The starting design is a 66-residue minibinder against a putative pre-16S rRNA nuclease from Candidatus Daviesbacteria.

Target sequence: MKYLGVDFGLKKIGLAISEGSFATPFEVLHIKNKKDALQKILQVVEKEEINEIIMGLPDSGIRFKILKFANKLRLIASVKIVEETLTSHNAKRQMIETGLGKKKRTEEDAYSAALILQDYLDNL

Starting design: QVVDENAALLSAEEIEMMRTIRPAGRRIMRRVWRESARDPNGKAIRDAAVSAYVDFILRFLDDDDQ

The binder lays two helices across a mostly helical face of the target. Its second helix runs along target Lys35, Leu38, Gln39, Leu42 and Gln43, and both helices meet target Leu75. Its N-terminal strand and loop reach toward target Leu67, Asn71 and Arg74. All structures and binding effects described here come from computation, not experiment.

## Trial 1: N6E

Binder Asn6, in the strand, hydrogen-bonds to target Arg74 and rests against Ile81. With glutamate, predicted binding is unchanged. Glu6 touches Arg74 but forms no salt bridge, despite the complementary charge. The starting design remains the incumbent.

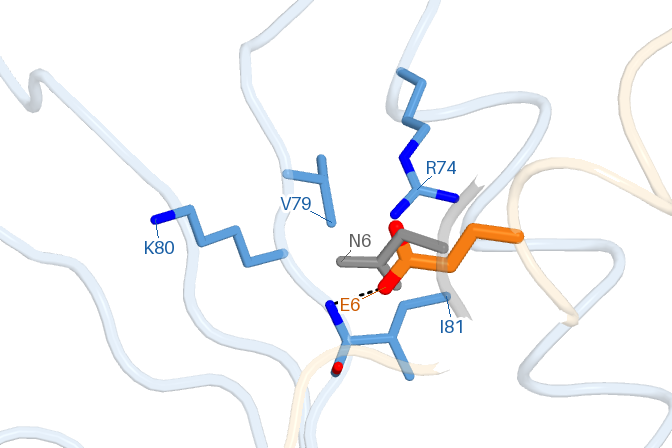
N6E near target Arg74 and Ile81, with the old side chain gray, the new one orange and target residues blue. Each close-up shows one of several predicted models, with close polar atoms joined by dashes; the text follows the consensus of the predictions, so the two can differ.

## Trial 2: V54E

Val54, in the binder's second helix, sits against target Lys35, Leu38 and Gln39. Glutamate is predicted to impair binding severely, and the variant has no reliable placement on the target. Burying a charge beside Leu38 is probably costly.

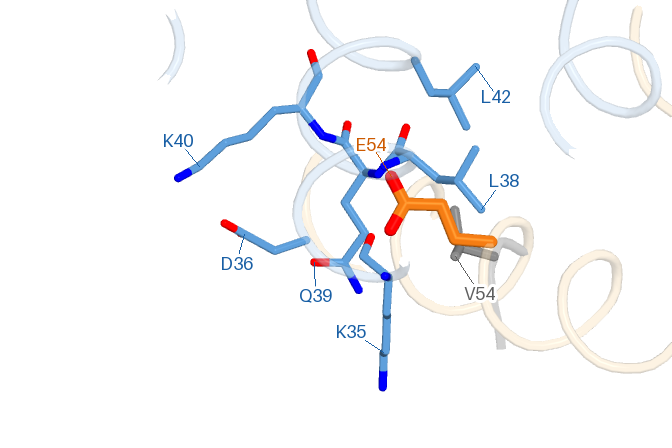
V54E overlaid on the incumbent's pose, near target Lys35, Leu38 and Gln39.

## Trial 3: L9V/D55S

Binder Leu9 contacts target Leu67 and makes a backbone hydrogen bond to Asn71, while binder Asp55 forms a salt bridge with target Lys35. Predicted affinity stays about the same, and neither mutation is kept. Val9 only grazes Asn71, and Ser55 hydrogen-bonds to Lys35. Both original side chains seem dispensable, though offsetting effects are possible.

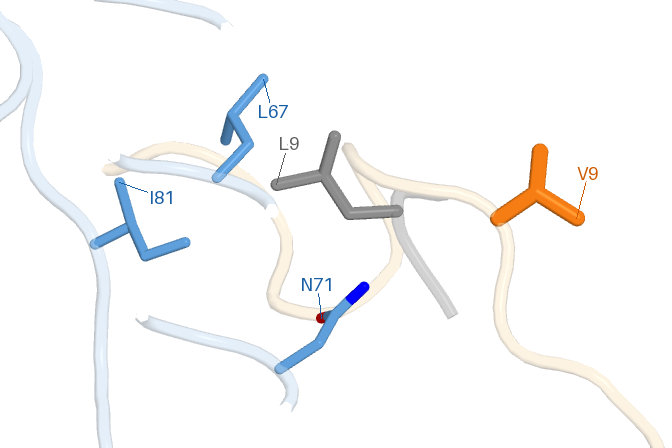
L9V beside target Leu67, Asn71 and Ile81.

## Trial 4: V54I

Isoleucine adds one carbon to binder Val54, which lies on target Lys35, Leu38 and Gln39. The variant is predicted to bind about as well, and the incumbent stands. Ile54 trades Lys35 for Leu42, and probably fits because it retains valine's nonpolar, β-branched shape.

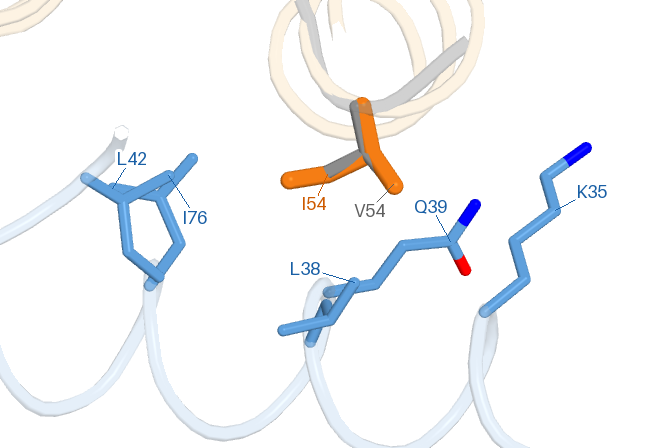
V54I among target Lys35, Leu38, Gln39 and Leu42.

## Trial 5: V54Y

Tyrosine now replaces binder Val54 against the same three target residues. Predicted binding is greatly reduced, and no dependable complex emerges. The ring is likely too large for the space between the helices.

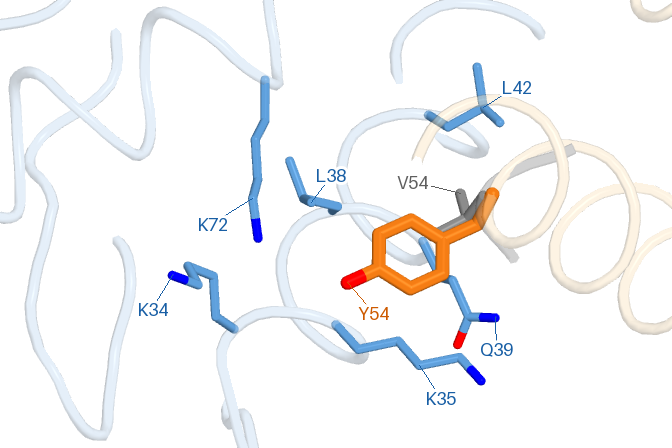
V54Y near target Lys35, Leu38, Gln39 and Leu42.

## Trial 6: A8V

Ala8, in the loop after the binder's strand, has no consistent contact with the target. Valine is predicted to improve binding, and this variant becomes the incumbent. Val8 reaches target Leu67, probably covering nonpolar surface that alanine is too short to use.

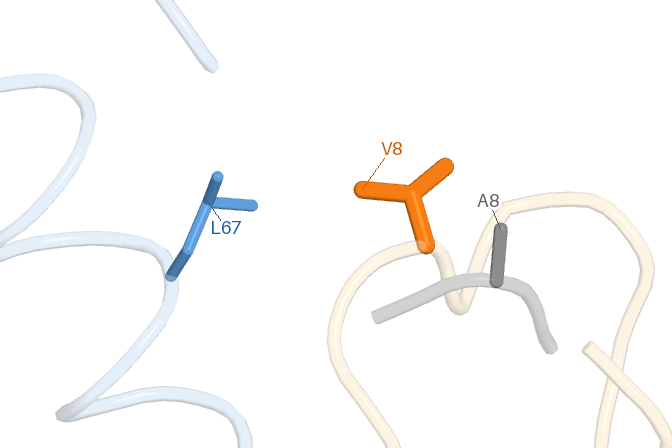
A8V beside target Leu67.

## Trial 7: V54L

Leucine, an isomer of isoleucine, takes the place of binder Val54 over target Lys35, Leu38 and Gln39. Predicted affinity is much lower. Leu54 touches the same residues, so its contacts alone do not explain this. Elsewhere, binder Met18 and Ile21 lose target Leu75. Branching one carbon farther from the backbone may shift how the binder sits.

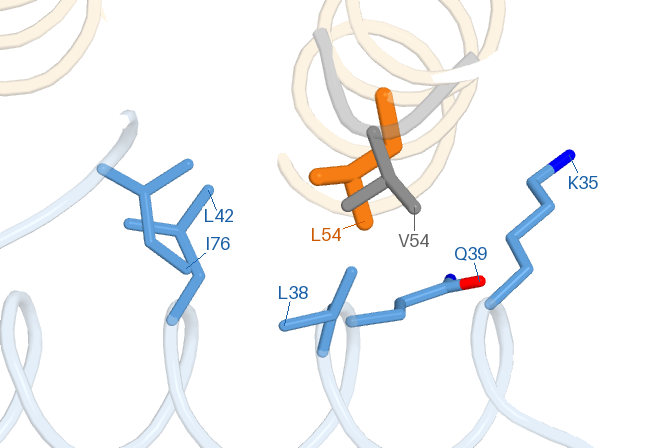
V54L among target Lys35, Leu38, Gln39 and Leu42.

## Trial 8: V8S

Binder Val8, which rests on target Leu67, becomes serine. The variant is predicted to bind worse. Like the original alanine, Ser8 finds no lasting partner, which suggests that this spot favors a larger nonpolar group.

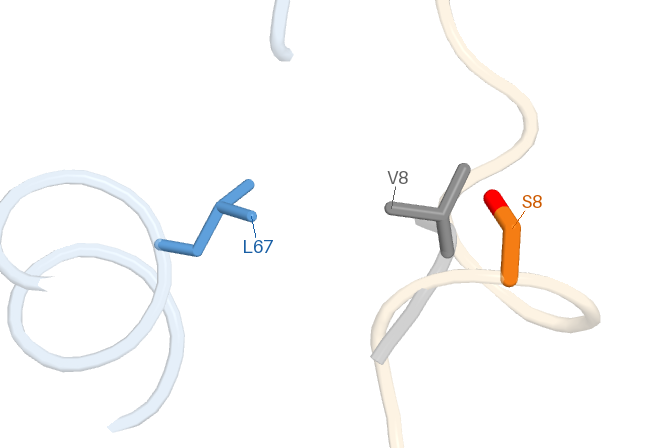
V8S beside target Leu67.

## Trial 9: I57A

Ile57, in the binder's second helix, lies against target Lys72, Leu75 and Ile76. With alanine, predicted binding is reduced. Ala57 reaches only Leu75, and binder Ile21 and Tyr53 stop packing against that leucine. Isoleucine's nonpolar bulk probably holds this cluster together.

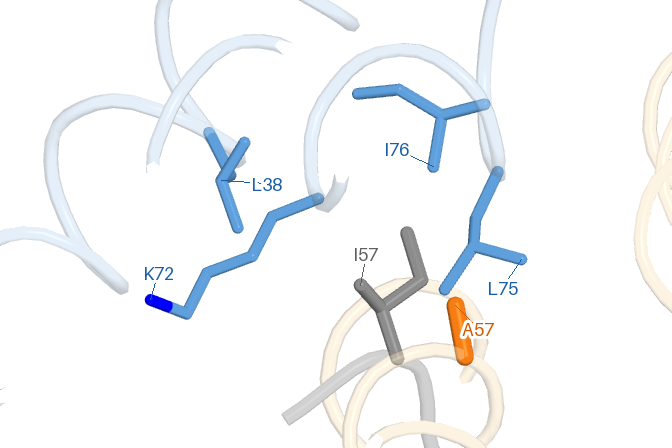
I57A facing target Lys72, Leu75 and Ile76.

## Trial 10: R26H/Y53V

Binder Arg26 hydrogen-bonds to the backbone of target Ile50. Binder Tyr53 does the same with target Leu75 and also packs against Leu42 and Leu75. The pair of mutations is predicted to impair binding greatly. His26 just brushes Ile76, and Val53 keeps only Leu42. Losing both backbone hydrogen bonds is a plausible cause, but the two effects cannot be separated.

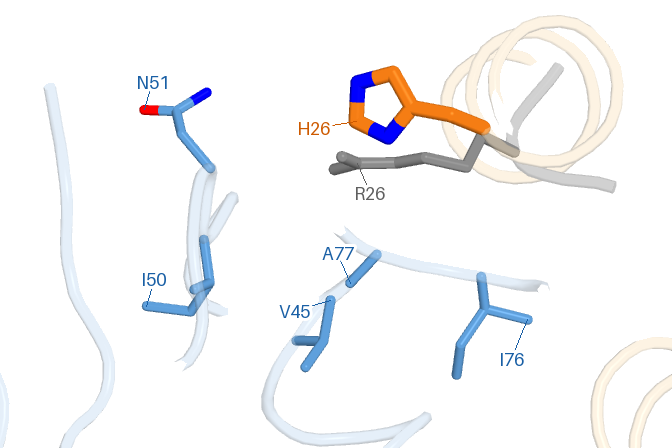
R26H near target Ile50, Ile76 and Ala77.

## Trial 11: N6F

In the incumbent, binder Asn6 has no persistent target contact. Phenylalanine leaves predicted affinity essentially unchanged and is not adopted. Phe6 does lie against target Asn71 and Arg74, but covering these polar side chains apparently gains little.

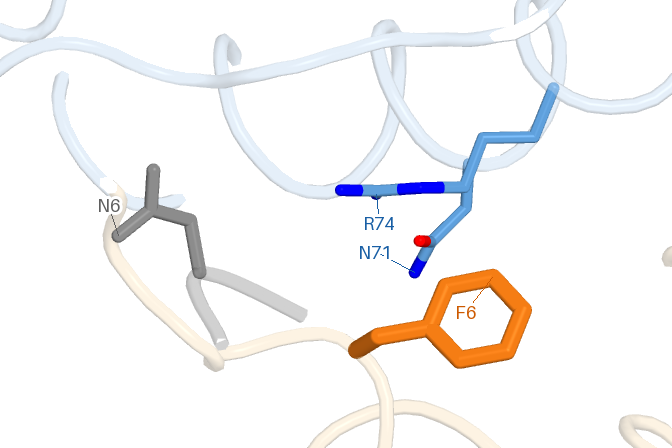
N6F near target Asn71 and Arg74, with the old binder overlaid on the new pose.

## Trial 12: I21M

Ile21, in the binder's first helix, touches target Leu75. Predicted binding is unchanged with methionine, so the incumbent stays. Met21 makes the same contact, suggesting that either nonpolar shape serves here.

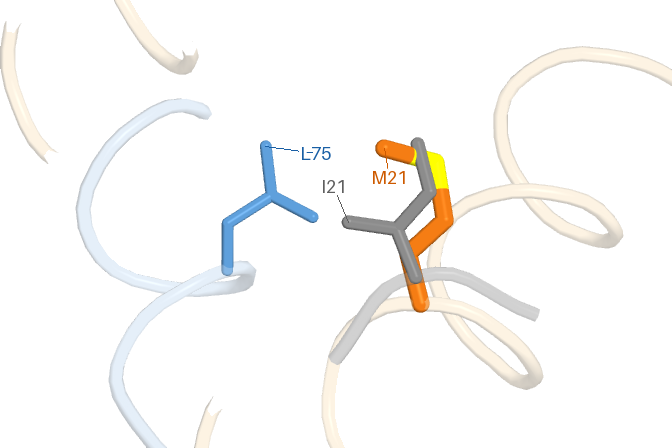
I21M beside target Leu75.

## Trial 13: A7Y

Ala7, in the binder's strand, makes no regular contact with the target. With tyrosine, predicted affinity is higher, and A7Y joins A8V in the incumbent. Tyr7 only skims target Asn71 and Arg74, while binder Asp63 gains a contact with target Lys68. These light contacts do not clearly account for the gain.

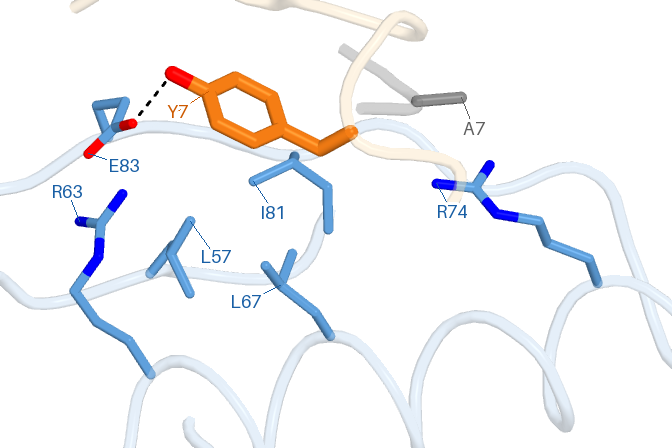
A7Y with target Leu67, Arg74, Ile81 and Glu83.

## Trial 14: V8A/M18S

Binder Val8 now only brushes target Asn71, while Met18, in the binder's first helix, lies across target Arg74 and Leu75. The double mutant is predicted to bind worse. Ala8 has no stable contact, and Ser18 scarcely reaches Leu75. Undoing A8V may explain part of the loss, and reduced cover over Leu75 may add to it.

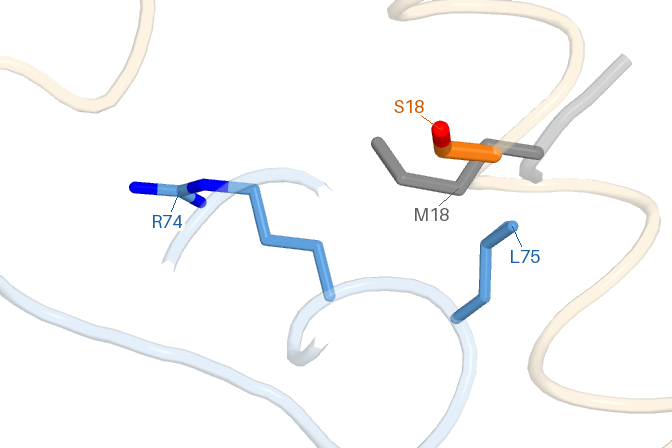
M18S beside target Arg74 and Leu75.

## Trial 15: M18V/L58F

Binder Met18 contacts target Arg74 and Leu75. Leu58, in the binder's second helix, sits among target Lys34, Lys35, Leu38 and Lys72. Predicted binding is improved, and both mutations enter the incumbent.

Val18 and Phe58 keep their predecessors' partners. Binder Ile57 now also reaches target Leu38, and binder Glu5 engages target Ser78 and Val79. The phenyl ring may better fill the space between Leu38 and the lysines' hydrocarbon stems, but neither mutation is tested alone.

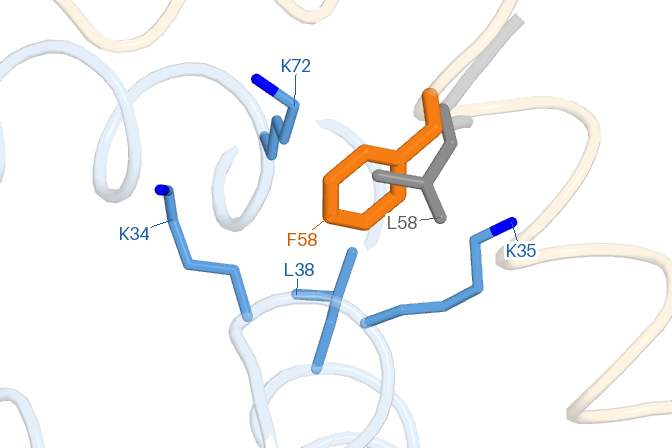
L58F among target Lys34, Lys35, Leu38 and Lys72.

## Trial 16: I57Q

Binder Ile57, now against target Leu38, Lys72 and Leu75, becomes glutamine. Predicted affinity is far lower. Gln57 keeps Leu75 and hydrogen-bonds to the backbone of Lys72, but loses Leu38. The new bond probably cannot repay the cost of putting an amide into a nonpolar cluster.

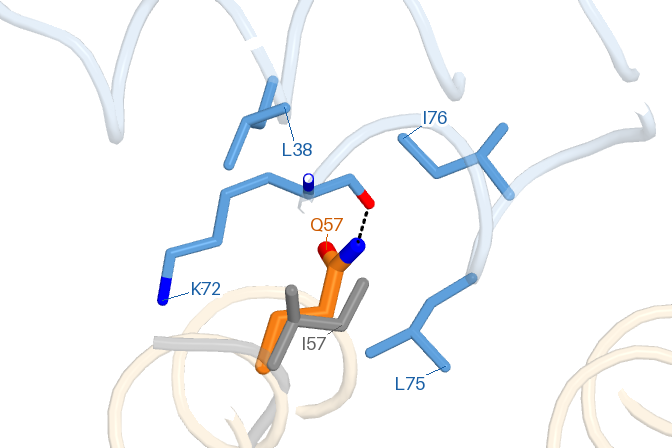
I57Q facing target Leu38, Lys72, Leu75 and Ile76.

## Trial 17: R22S/W33M

Binder Arg22 hydrogen-bonds to the backbones of target Arg74 and Ala77 and touches Leu75, Ala77 and Ser78. Binder Trp33 covers target Gln43 and Glu46. This variant is predicted to bind much worse. Ser22 retains the Arg74 bond and Leu75 contact but loses the rest, and Met33 touches only Glu46. Arginine's reach past the end of the target helix may matter, though losing the tryptophan could matter as much.

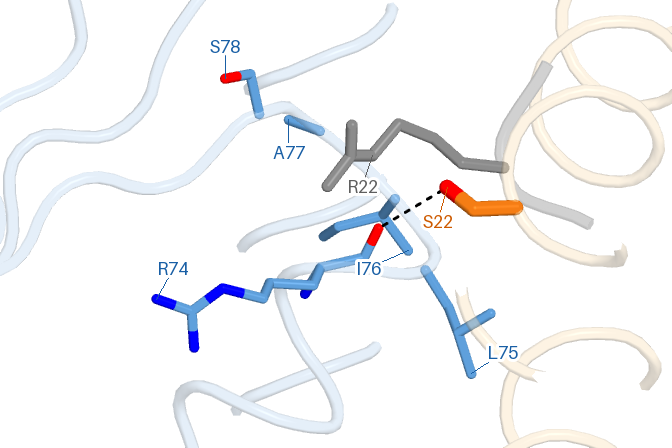
R22S near target Arg74, Leu75, Ala77 and Ser78.

## Trial 18: V50W/V54S

Binder Val50 sits on target Gln39, Leu42 and Gln43, one turn from binder Val54 on target Lys35, Leu38 and Gln39. Predicted binding is sharply reduced, with no trustworthy pose. Tryptophan may crowd the target helix while serine leaves Leu38 poorly covered, and either could be responsible.

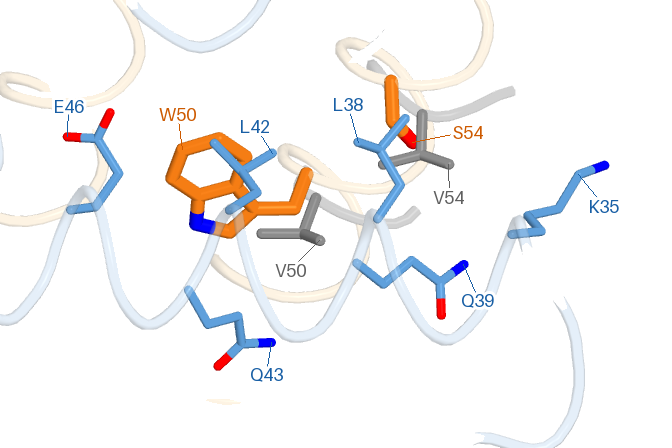
V50W/V54S overlaid on the incumbent's pose, along target Leu38, Gln39, Leu42 and Gln43.

## What the predictions favor

The best design carries A7Y/A8V/M18V/L58F. It is predicted to bind far better than the start, with a confidently modelled interface.

Final design: QVVDENYVLLSAEEIEMVRTIRPAGRRIMRRVWRESARDPNGKAIRDAAVSAYVDFIFRFLDDDDQ

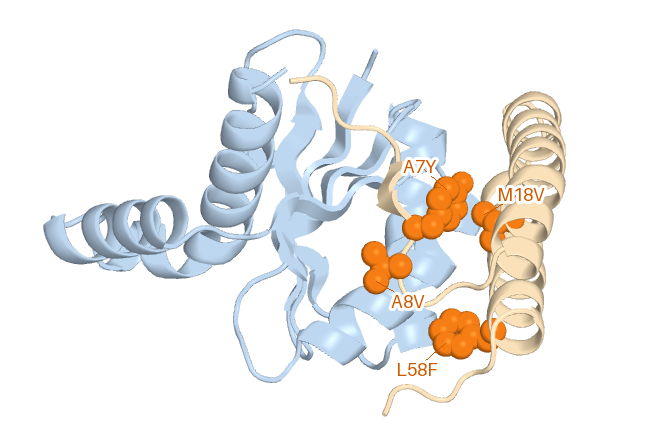
The whole final complex, with the target pale blue, the binder pale orange and the side chains that differ from the start as orange spheres.

The predictions favor close nonpolar packing over target Leu38, Leu42 and Leu75. Binder position 54 appears to need a small β-branched residue, valine or isoleucine, and not leucine, tyrosine or glutamate. Position 57 does better with isoleucine than with a tiny or polar side chain. Val18 and Phe58 are favored as a pair, and position 21 accepts isoleucine or methionine.

Near the binder's N-terminus, the models prefer valine at position 8, against target Leu67, and tyrosine at 7, which lies on target Arg74 in the final complex. Position 6 is tolerant, and positions 9 and 55 can be trimmed together.

Binder Arg22, Arg26 and Tyr53 hydrogen-bond to the target's backbone, while Trp33 and Val50 cover the helix bearing target Gln43. All five are best retained, although the evidence for each comes only from double mutants. Above all, avoid burying polar groups in the central patch or changing the shape of the side chains that fit it most closely.